Redesigning a minibinder against a STAS domain-containing protein

The target was a STAS domain-containing protein with this sequence: MQTSMARITINGTPTSIEVSDEVEFLSEALGNLRDSGQITNDAYLDAGAIQGGLSLVASLLEQGVSNEEADVQISQLSQRAETICAAHPDIDSQIESFRK

The starting design was a 79-residue minibinder: SEEEDEDFSEEELEFMRRFVEKFGEDFASVAKENGISLERLLAVARKFVYQLAGRSSSERFVERLARRFERKLRELMAQ

The two are predicted to dock like this:
Amino acid sequence: MQTSMARITINGTPTSIEVSDEVEFLSEALGNLRDSGQITNDAYLDAGAIQGGLSLVASLLEQGVSNEEADVQISQLSQRAETICAAHPDIDSQIESFRK
Amino acid sequence: SEEEDEDFSEEELEFMRRFVEKFGEDFASVAKENGISLERLLAVARKFVYQLAGRSSSERFVERLARRFERKLRELMAQ
Repeated sequence: MQTSMARITINGTPTSIEVSDEVEFLSEALGNLRDSGQITNDAYLDAGAIQGGLSLVASLLEQGVSNEEADVQISQLSQRAETICAAHPDIDSQIESFRK
Repeated sequence: SEEEDEDFSEEELEFMRRFVEKFGEDFASVAKENGISLERLLAVARKFVYQLAGRSSSERFVERLARRFERKLRELMAQ
């Protein structure tokens, strides 16, 4: 999840499409991890907060909010992703194992 | 076809409760801070539920979760 946040922000404020593409990736990865029993329901729900937050960010960008407003939400999500990865030390690498 | 004719397990019901508790305040807070209408918020929320749960859970489970989440968001946005 920290990797997702770093990827979408590498060039500044992402586009709605870039955020939506990452949401799709997270959806597939988290779904697979839950289905295979590799993560607990707690980890799944915690990681889901980032997926959900990014879905809202994509909606905001589509609606035409300023880059400053979008960056506030993205920064809060990045901080939350850091906290979640600290609570679930393997989750970022588990998610990234589904990266092409 | 009637939802009352099918039972969800205790684990499924607890997951739904935890889901709604965990995400409801987050979604509502972002929507209020950024002026997202209830209608748009519910559309994003429904898509989120289907993306998060729809692949690996029964359609009946995912739809019930979506409706519970929508109800919670309506409550929070009305506050």

Every structure and effect described here came from computational prediction, and none was confirmed by experiment.

The first step made the substitution Arg55Pro in the template, meaning the best design so far, and was predicted to weaken binding. In a binder loop, Arg55 had formed a salt bridge with target Glu28 and a hydrogen bond with Asn32. Proline instead rested against target Asp35, while binder Ala53 gained a backbone hydrogen bond to target Arg34. Proline restricts the backbone, which may have suited this loop poorly.

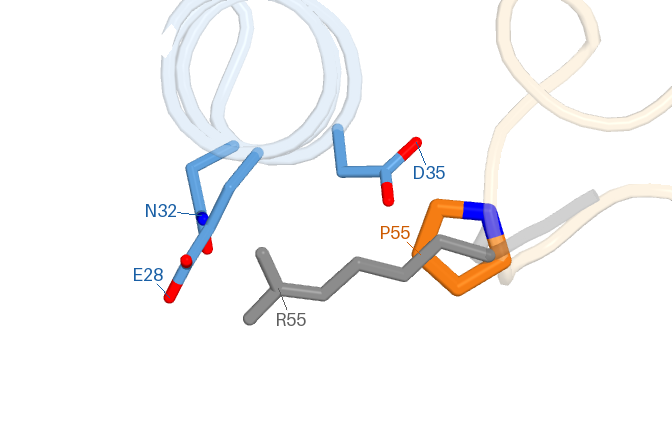
Arg55Pro with target Glu28, Asn32 and Asp35, showing the old side chain in gray, the new one in orange and target residues in blue. Dashes in these pictures mark polar contacts in a single prediction; the description keeps to bonds found in a majority of the models.

The Asn34Phe variant was modelled to bind the target worse. Asn34, in the binder's second helix, had touched target Leu60. The ring kept that contact and also reached Glu69 and Gln73, but binder Arg40 lost its hydrogen bond to target Ser59. A large hydrophobic group was perhaps a poor match for these polar neighbors.

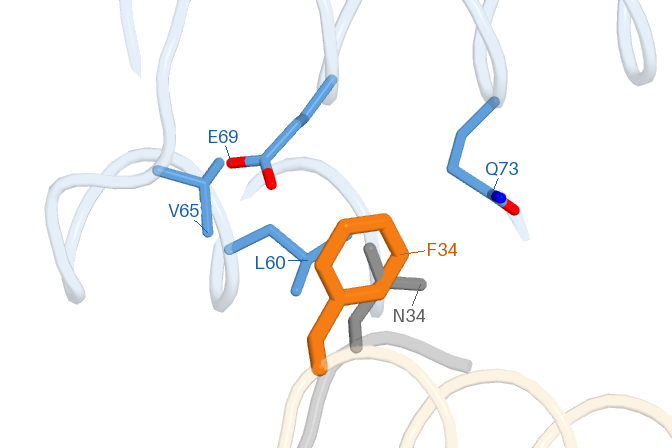
Asn34Phe with target Leu60, Val65, Glu69 and Gln73.

The Gln51Ser substitution left predicted affinity about the same. From the third helix, binder Gln51 had only grazed target Val23, Ser27, Gln51 and Ser55. Serine made a backbone hydrogen bond to Ser27 and a hydrogen bond to the target's own Gln51, while binder Val30 lost touch with target Gln73. The exchange brought no clear benefit, so the template kept glutamine.

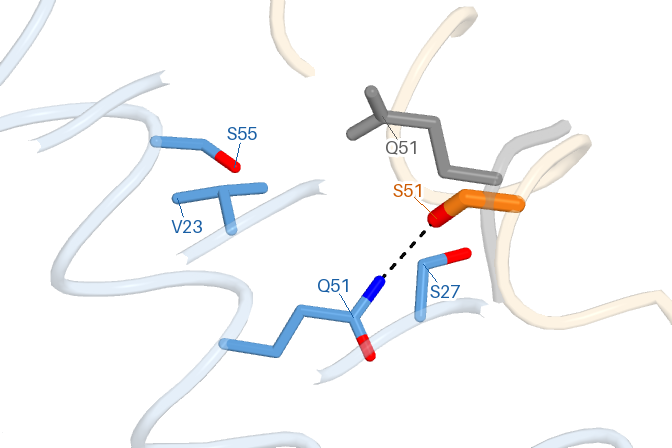
Binder Gln51Ser with target Val23, Ser27, Gln51 and Ser55.

Leu52Glu was expected to weaken the complex. Leu52, also in the third helix, had leaned on target Tyr44 and made a backbone hydrogen bond to it. Glutamate kept that bond but replaced the packing with hydrogen bonds to target Tyr44 and Gln51. These probably did not repay the lost nonpolar contact and the cost of taking a charge partly out of water.

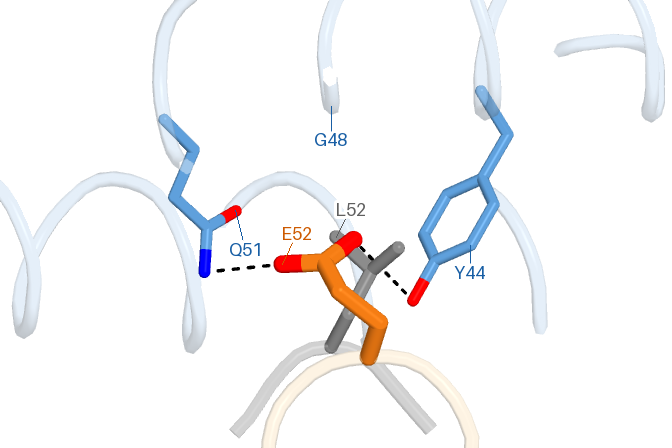
Leu52Glu with target Tyr44, Gly48 and Gln51.

In the computational screen, Gln51Phe was predicted to weaken binding. The binder's glutamine had brushed several target residues, whereas phenylalanine settled against target Ser27. A small polar residue offers an aromatic ring little hydrophobic surface, which may be why the closer contact did not help.

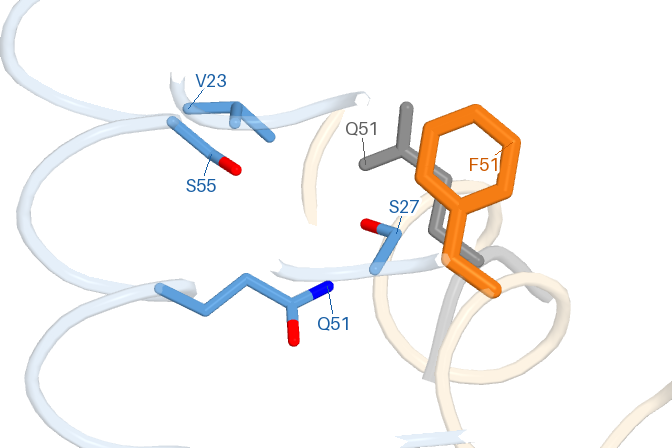
Binder Gln51Phe with target Val23, Ser27, Gln51 and Ser55.

As for the Ser57Gln variant, it was computed to bind about as well as the template. This loop serine had no consistent partner, and glutamine only skimmed target Arg34. Binder Ser56 lost its hydrogen bond to target Asp35, and binder Asn34 replaced Val30 against target Gln73. Position 57 seemed peripheral, and the substitution was not kept.

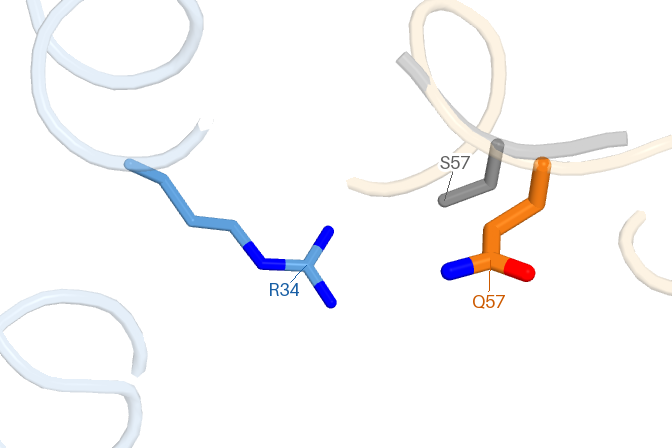
Ser57Gln with target Arg34.

The Phe48Tyr substitution compromised predicted affinity. Phe48, in the binder's third helix, had lain across target Gly48, Gln51 and Gly52, where the glycines leave the helix surface open to a flat ring. Tyrosine still covered Gln51 and Gly52 but hydrogen-bonded to the Gly48 backbone instead of packing there, and binder Arg40 lost its bond to target Ser59. The extra hydroxyl plausibly disturbed a close fit.

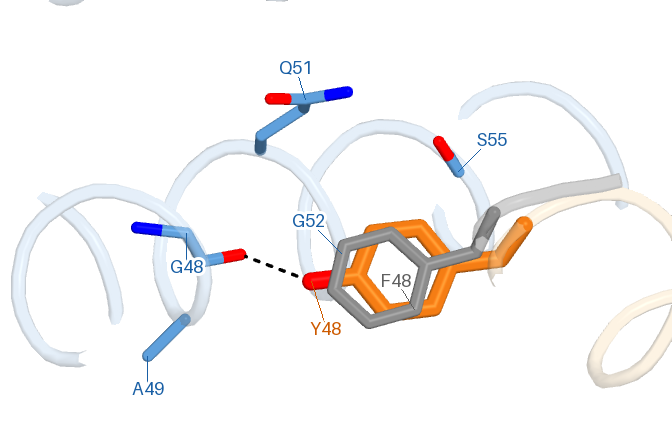
Phe48Tyr with target Gly48, Ala49, Gln51, Gly52 and Ser55.

Phe27Leu was expected to loosen the complex with the target. From the second helix, Phe27 had spanned target Gly52 and Leu56. Leucine reached only Leu56, and binder Lys22 also stopped packing against target Asp46. Being hydrophobic was apparently not enough here without the reach to cover the glycine.

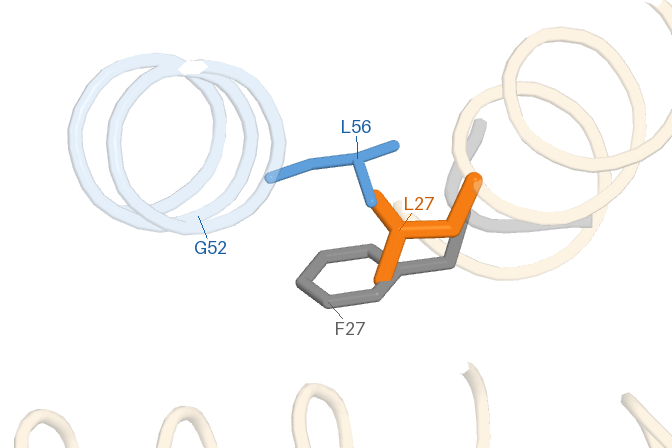
Phe27Leu with target Gly52 and Leu56.

The next step, Asp26Trp, was predicted to weaken binding. Asp26, in the second helix, had formed a salt bridge with target Arg80. Tryptophan spread over target Ala49, Gly53, Leu77 and Arg80, while binder Val30 lost contact with target Gln73. The charge pair appeared to be worth more than the broader packing, although the bulk of the ring may also have been a burden.

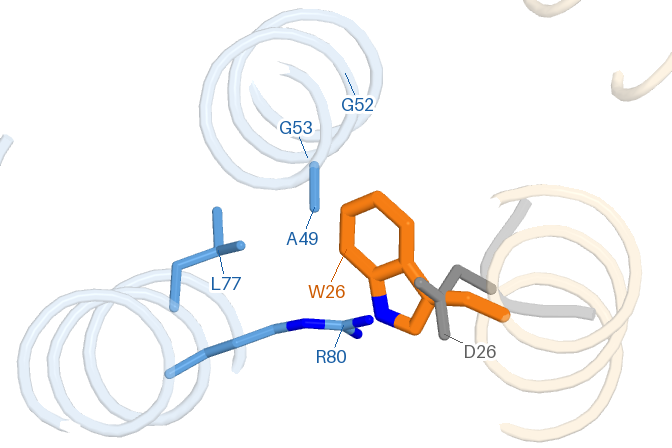
Asp26Trp with target Ala49, Gly52, Gly53, Leu77 and Arg80.

The Asn34Asp variant was modelled to bind worse than the template. Aspartate kept the contact with target Leu60 and added packing and a hydrogen bond with Gln73, but it put a negative charge near target Glu69. Repulsion likely outweighed those gains. Small, neutral asparagine had now fared better than both a ring and an acid.

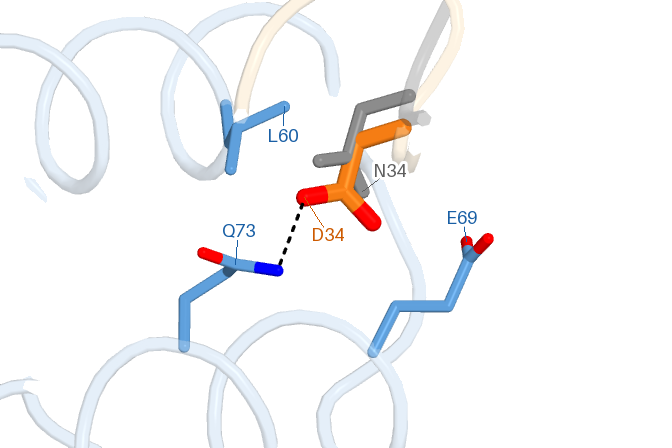
Asn34Asp with target Leu60, Glu69 and Gln73.

The Phe48Trp substitution lowered computed affinity for the target. The larger ring stayed on target Gln51 and Gly52 but no longer sat against Gly48. Tyrosine had given up the same packing, which suggested that this shallow patch matched the size and plain surface of phenylalanine.

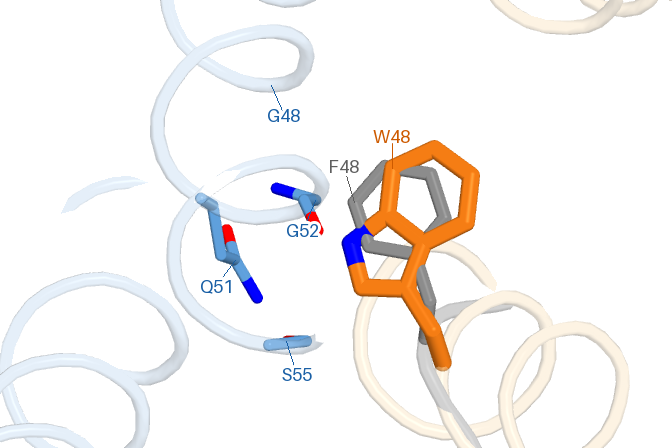
Phe48Trp with target Gly48, Gln51, Gly52 and Ser55.

Arg55Leu was expected to leave the strength of the complex about unchanged. Leucine gave up the loop's links to target Glu28 and Asn32 and made only glancing contact with Asp35, while binder Val30 came away from target Gln73. Since those polar links proved dispensable, the earlier proline result more likely reflected its effect on the backbone. The template kept arginine.

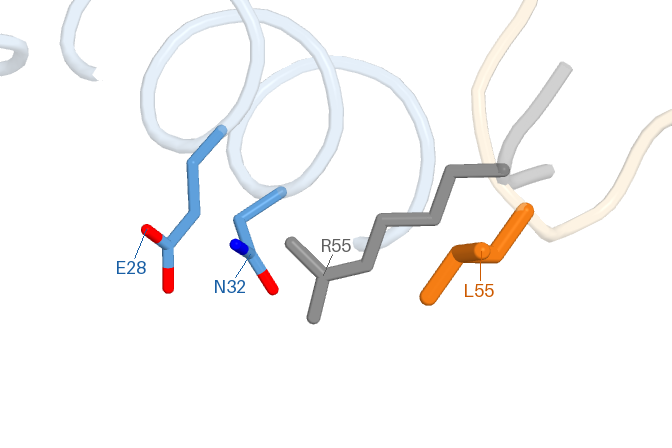
Arg55Leu with target Glu28 and Asn32.

In the screen, Arg55Lys was predicted to leave binding much as it was. Lysine preserved the hydrogen bond to target Asn32 but, despite its positive charge, not the salt bridge to Glu28. This was another sign that the bridge contributed little, perhaps because water competes well for charges on a loop. Lysine was not carried forward.

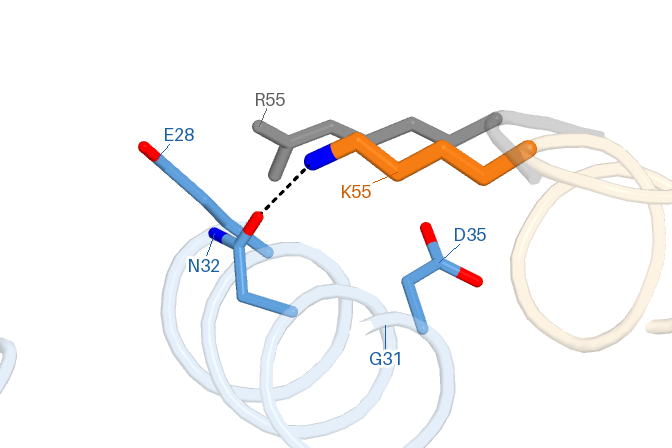
Arg55Lys with target Glu28, Gly31, Asn32 and Asp35.

With the Val44Ile variant, modelled binding was about the same. Val44, in the third helix, had nestled against target Ser55 and Leu56, and the slightly larger isoleucine extended to Ser59 as well. There seemed to be room for an extra carbon but no reward for it, so valine stayed.

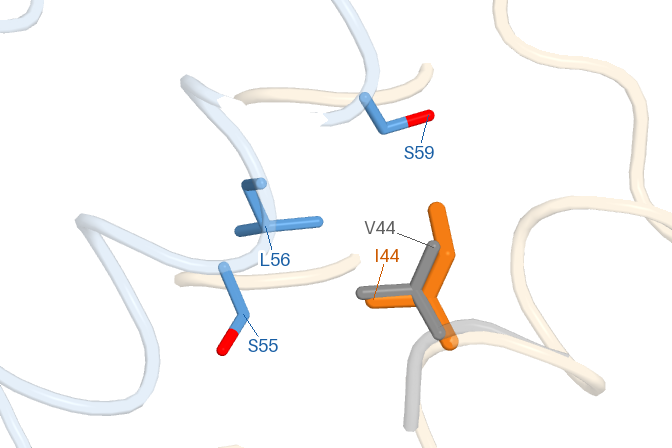
Val44Ile with target Ser55, Leu56 and Ser59.

The Gln51Tyr substitution reduced predicted affinity. Like phenylalanine, tyrosine traded the light contacts of the binder's glutamine for packing against target Ser27. Elsewhere, binder Lys22 came near the like charge of target Arg80, and binder Ser56 lost its hydrogen bond to target Asp35. With both rings disfavored and serine tolerated, the position appeared to prefer a modest polar side chain.

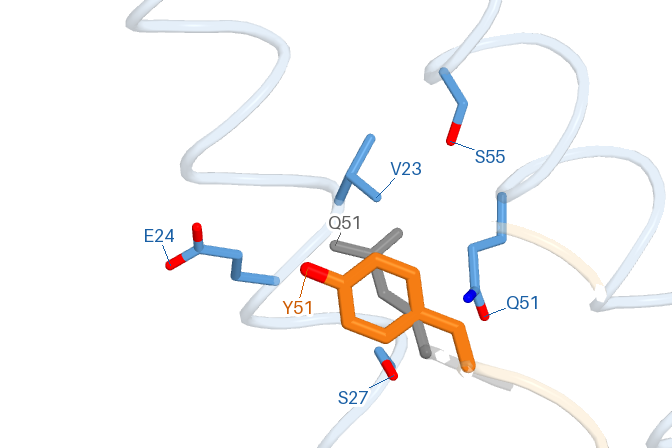
Binder Gln51Tyr with target Val23, Glu24, Ser27, Gln51 and Ser55.

Phe15Lys was expected to strengthen the complex, and this variant became the new template. Phe15, in the second helix, had rested on target Asn41 and Leu45, whereas lysine had no lasting contact with the target. The gains came elsewhere: binder Lys47 formed a salt bridge with target Glu24, and binder Gln51 hydrogen-bonded to target Glu24 and Gln51. Meanwhile, binder Arg18 lost its salt bridge to target Asp42, Val30 its packing against target Gln73, and Arg40 its hydrogen bond to target Ser59. The lysine's own contacts did not explain the result; the binder may have shifted in favor of its third helix.

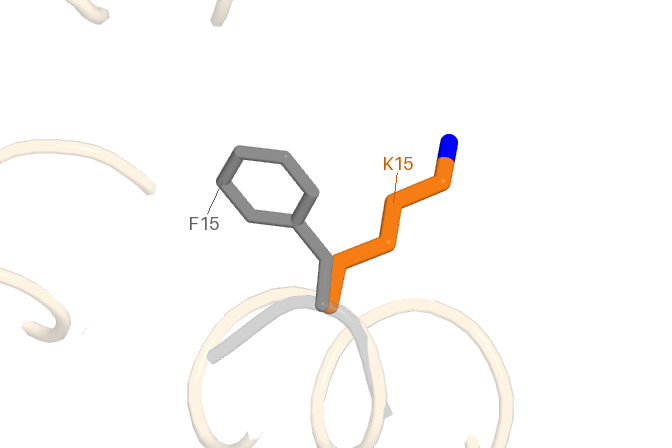
Phe15Lys with the old binder laid onto the new pose, and no target residue close enough to be drawn.

On that template, Leu52Met was predicted to strengthen binding by a large margin, and it was carried forward. Leucine had by then been touching target Tyr44 and Gly48. Methionine kept both contacts and the backbone hydrogen bond to Tyr44, and also reached target Leu45. Its longer, flexible, nonpolar side chain probably filled this patch more fully. Together with the glutamate result, this pointed to a site that valued hydrophobic packing over added hydrogen bonds.

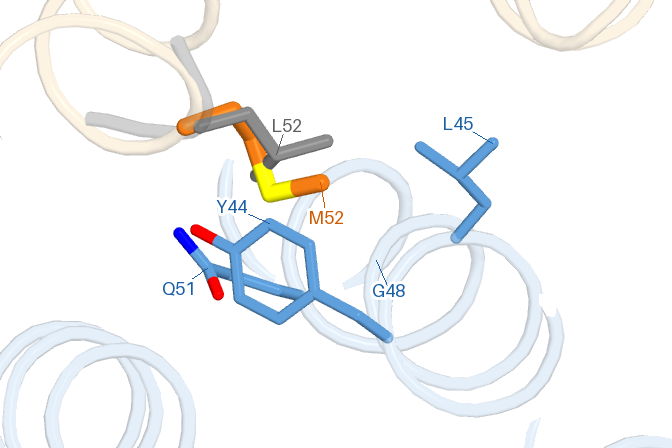
Leu52Met with target Tyr44, Leu45, Gly48 and Gln51.

The Ile36Leu variant, built on the template carrying Lys15 and Met52, was modelled to bind better and was kept. In the loop between the second and third helices, isoleucine had touched target Leu60, while leucine lay against both Ser59 and Leu60. Its binder neighbors Gly35 and Ser37 gained backbone hydrogen bonds to target Gln63, and binder Arg40 added packing against target Glu62. Moving the side chain's branch away from the backbone may have let the loop settle closer.

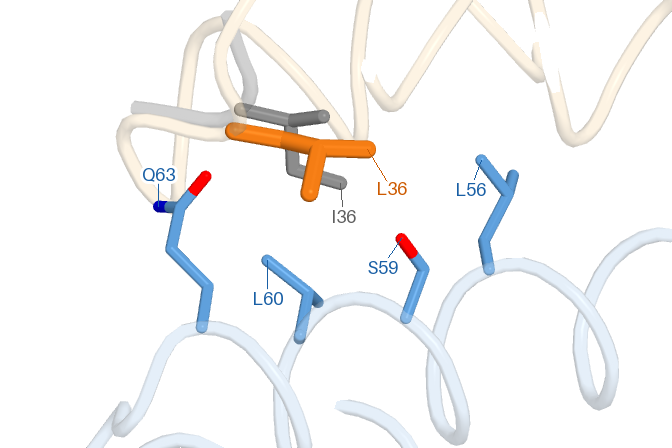
Ile36Leu with target Leu56, Ser59, Leu60 and Gln63.

The best design overall combined Phe15Lys, Leu52Met and Ile36Leu, and was predicted to bind far better than the starting design, with a confidently modelled interface. Its sequence was: SEEEDEDFSEEELEKMRRFVEKFGEDFASVAKENGLSLERLLAVARKFVYQMAGRSSSERFVERLARRFERKLRELMAQ

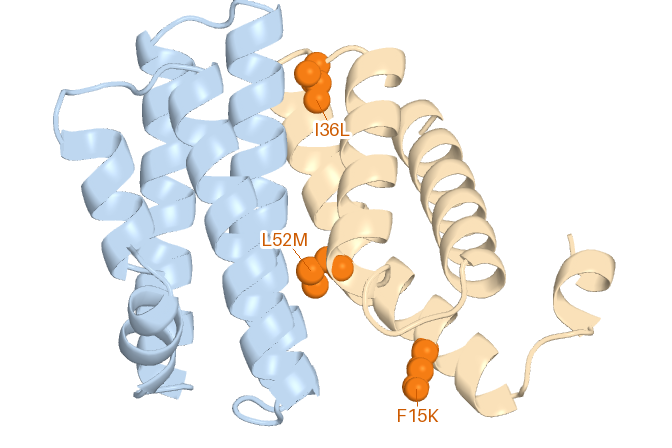
The whole final complex, with the target in pale blue, the binder in pale orange and side chains that differ from the start as orange spheres.

Taken together, the predictions favored a binder that laid well-fitted nonpolar side chains along the target from Tyr44 to Leu60. That meant phenylalanine at binder positions 27 and 48 over the target's glycines, methionine at 52 against target Tyr44 and Leu45, leucine at 36 against target Ser59 and Leu60, and valine or isoleucine at 44. Binder Phe23 and Val30 also belonged to this surface but were never varied.

Around that core, the predictions favored aspartate at binder position 26 facing target Arg80, neutral asparagine at 34, a modest polar residue at 51, and lysine over phenylalanine at 15. Binder Lys22, Arg40 and Lys47 paired with target Asp46, Glu62 and Glu24, respectively, though none was tested directly. The choices to avoid were proline at 55, an acid at 34 or 52, aromatic rings at 26, 34 or 51, a smaller side chain at 27 and a larger ring at 48. Several of these added contacts and still lowered predicted affinity, so matching the target's local shape and charge appeared to matter more than touching more of it.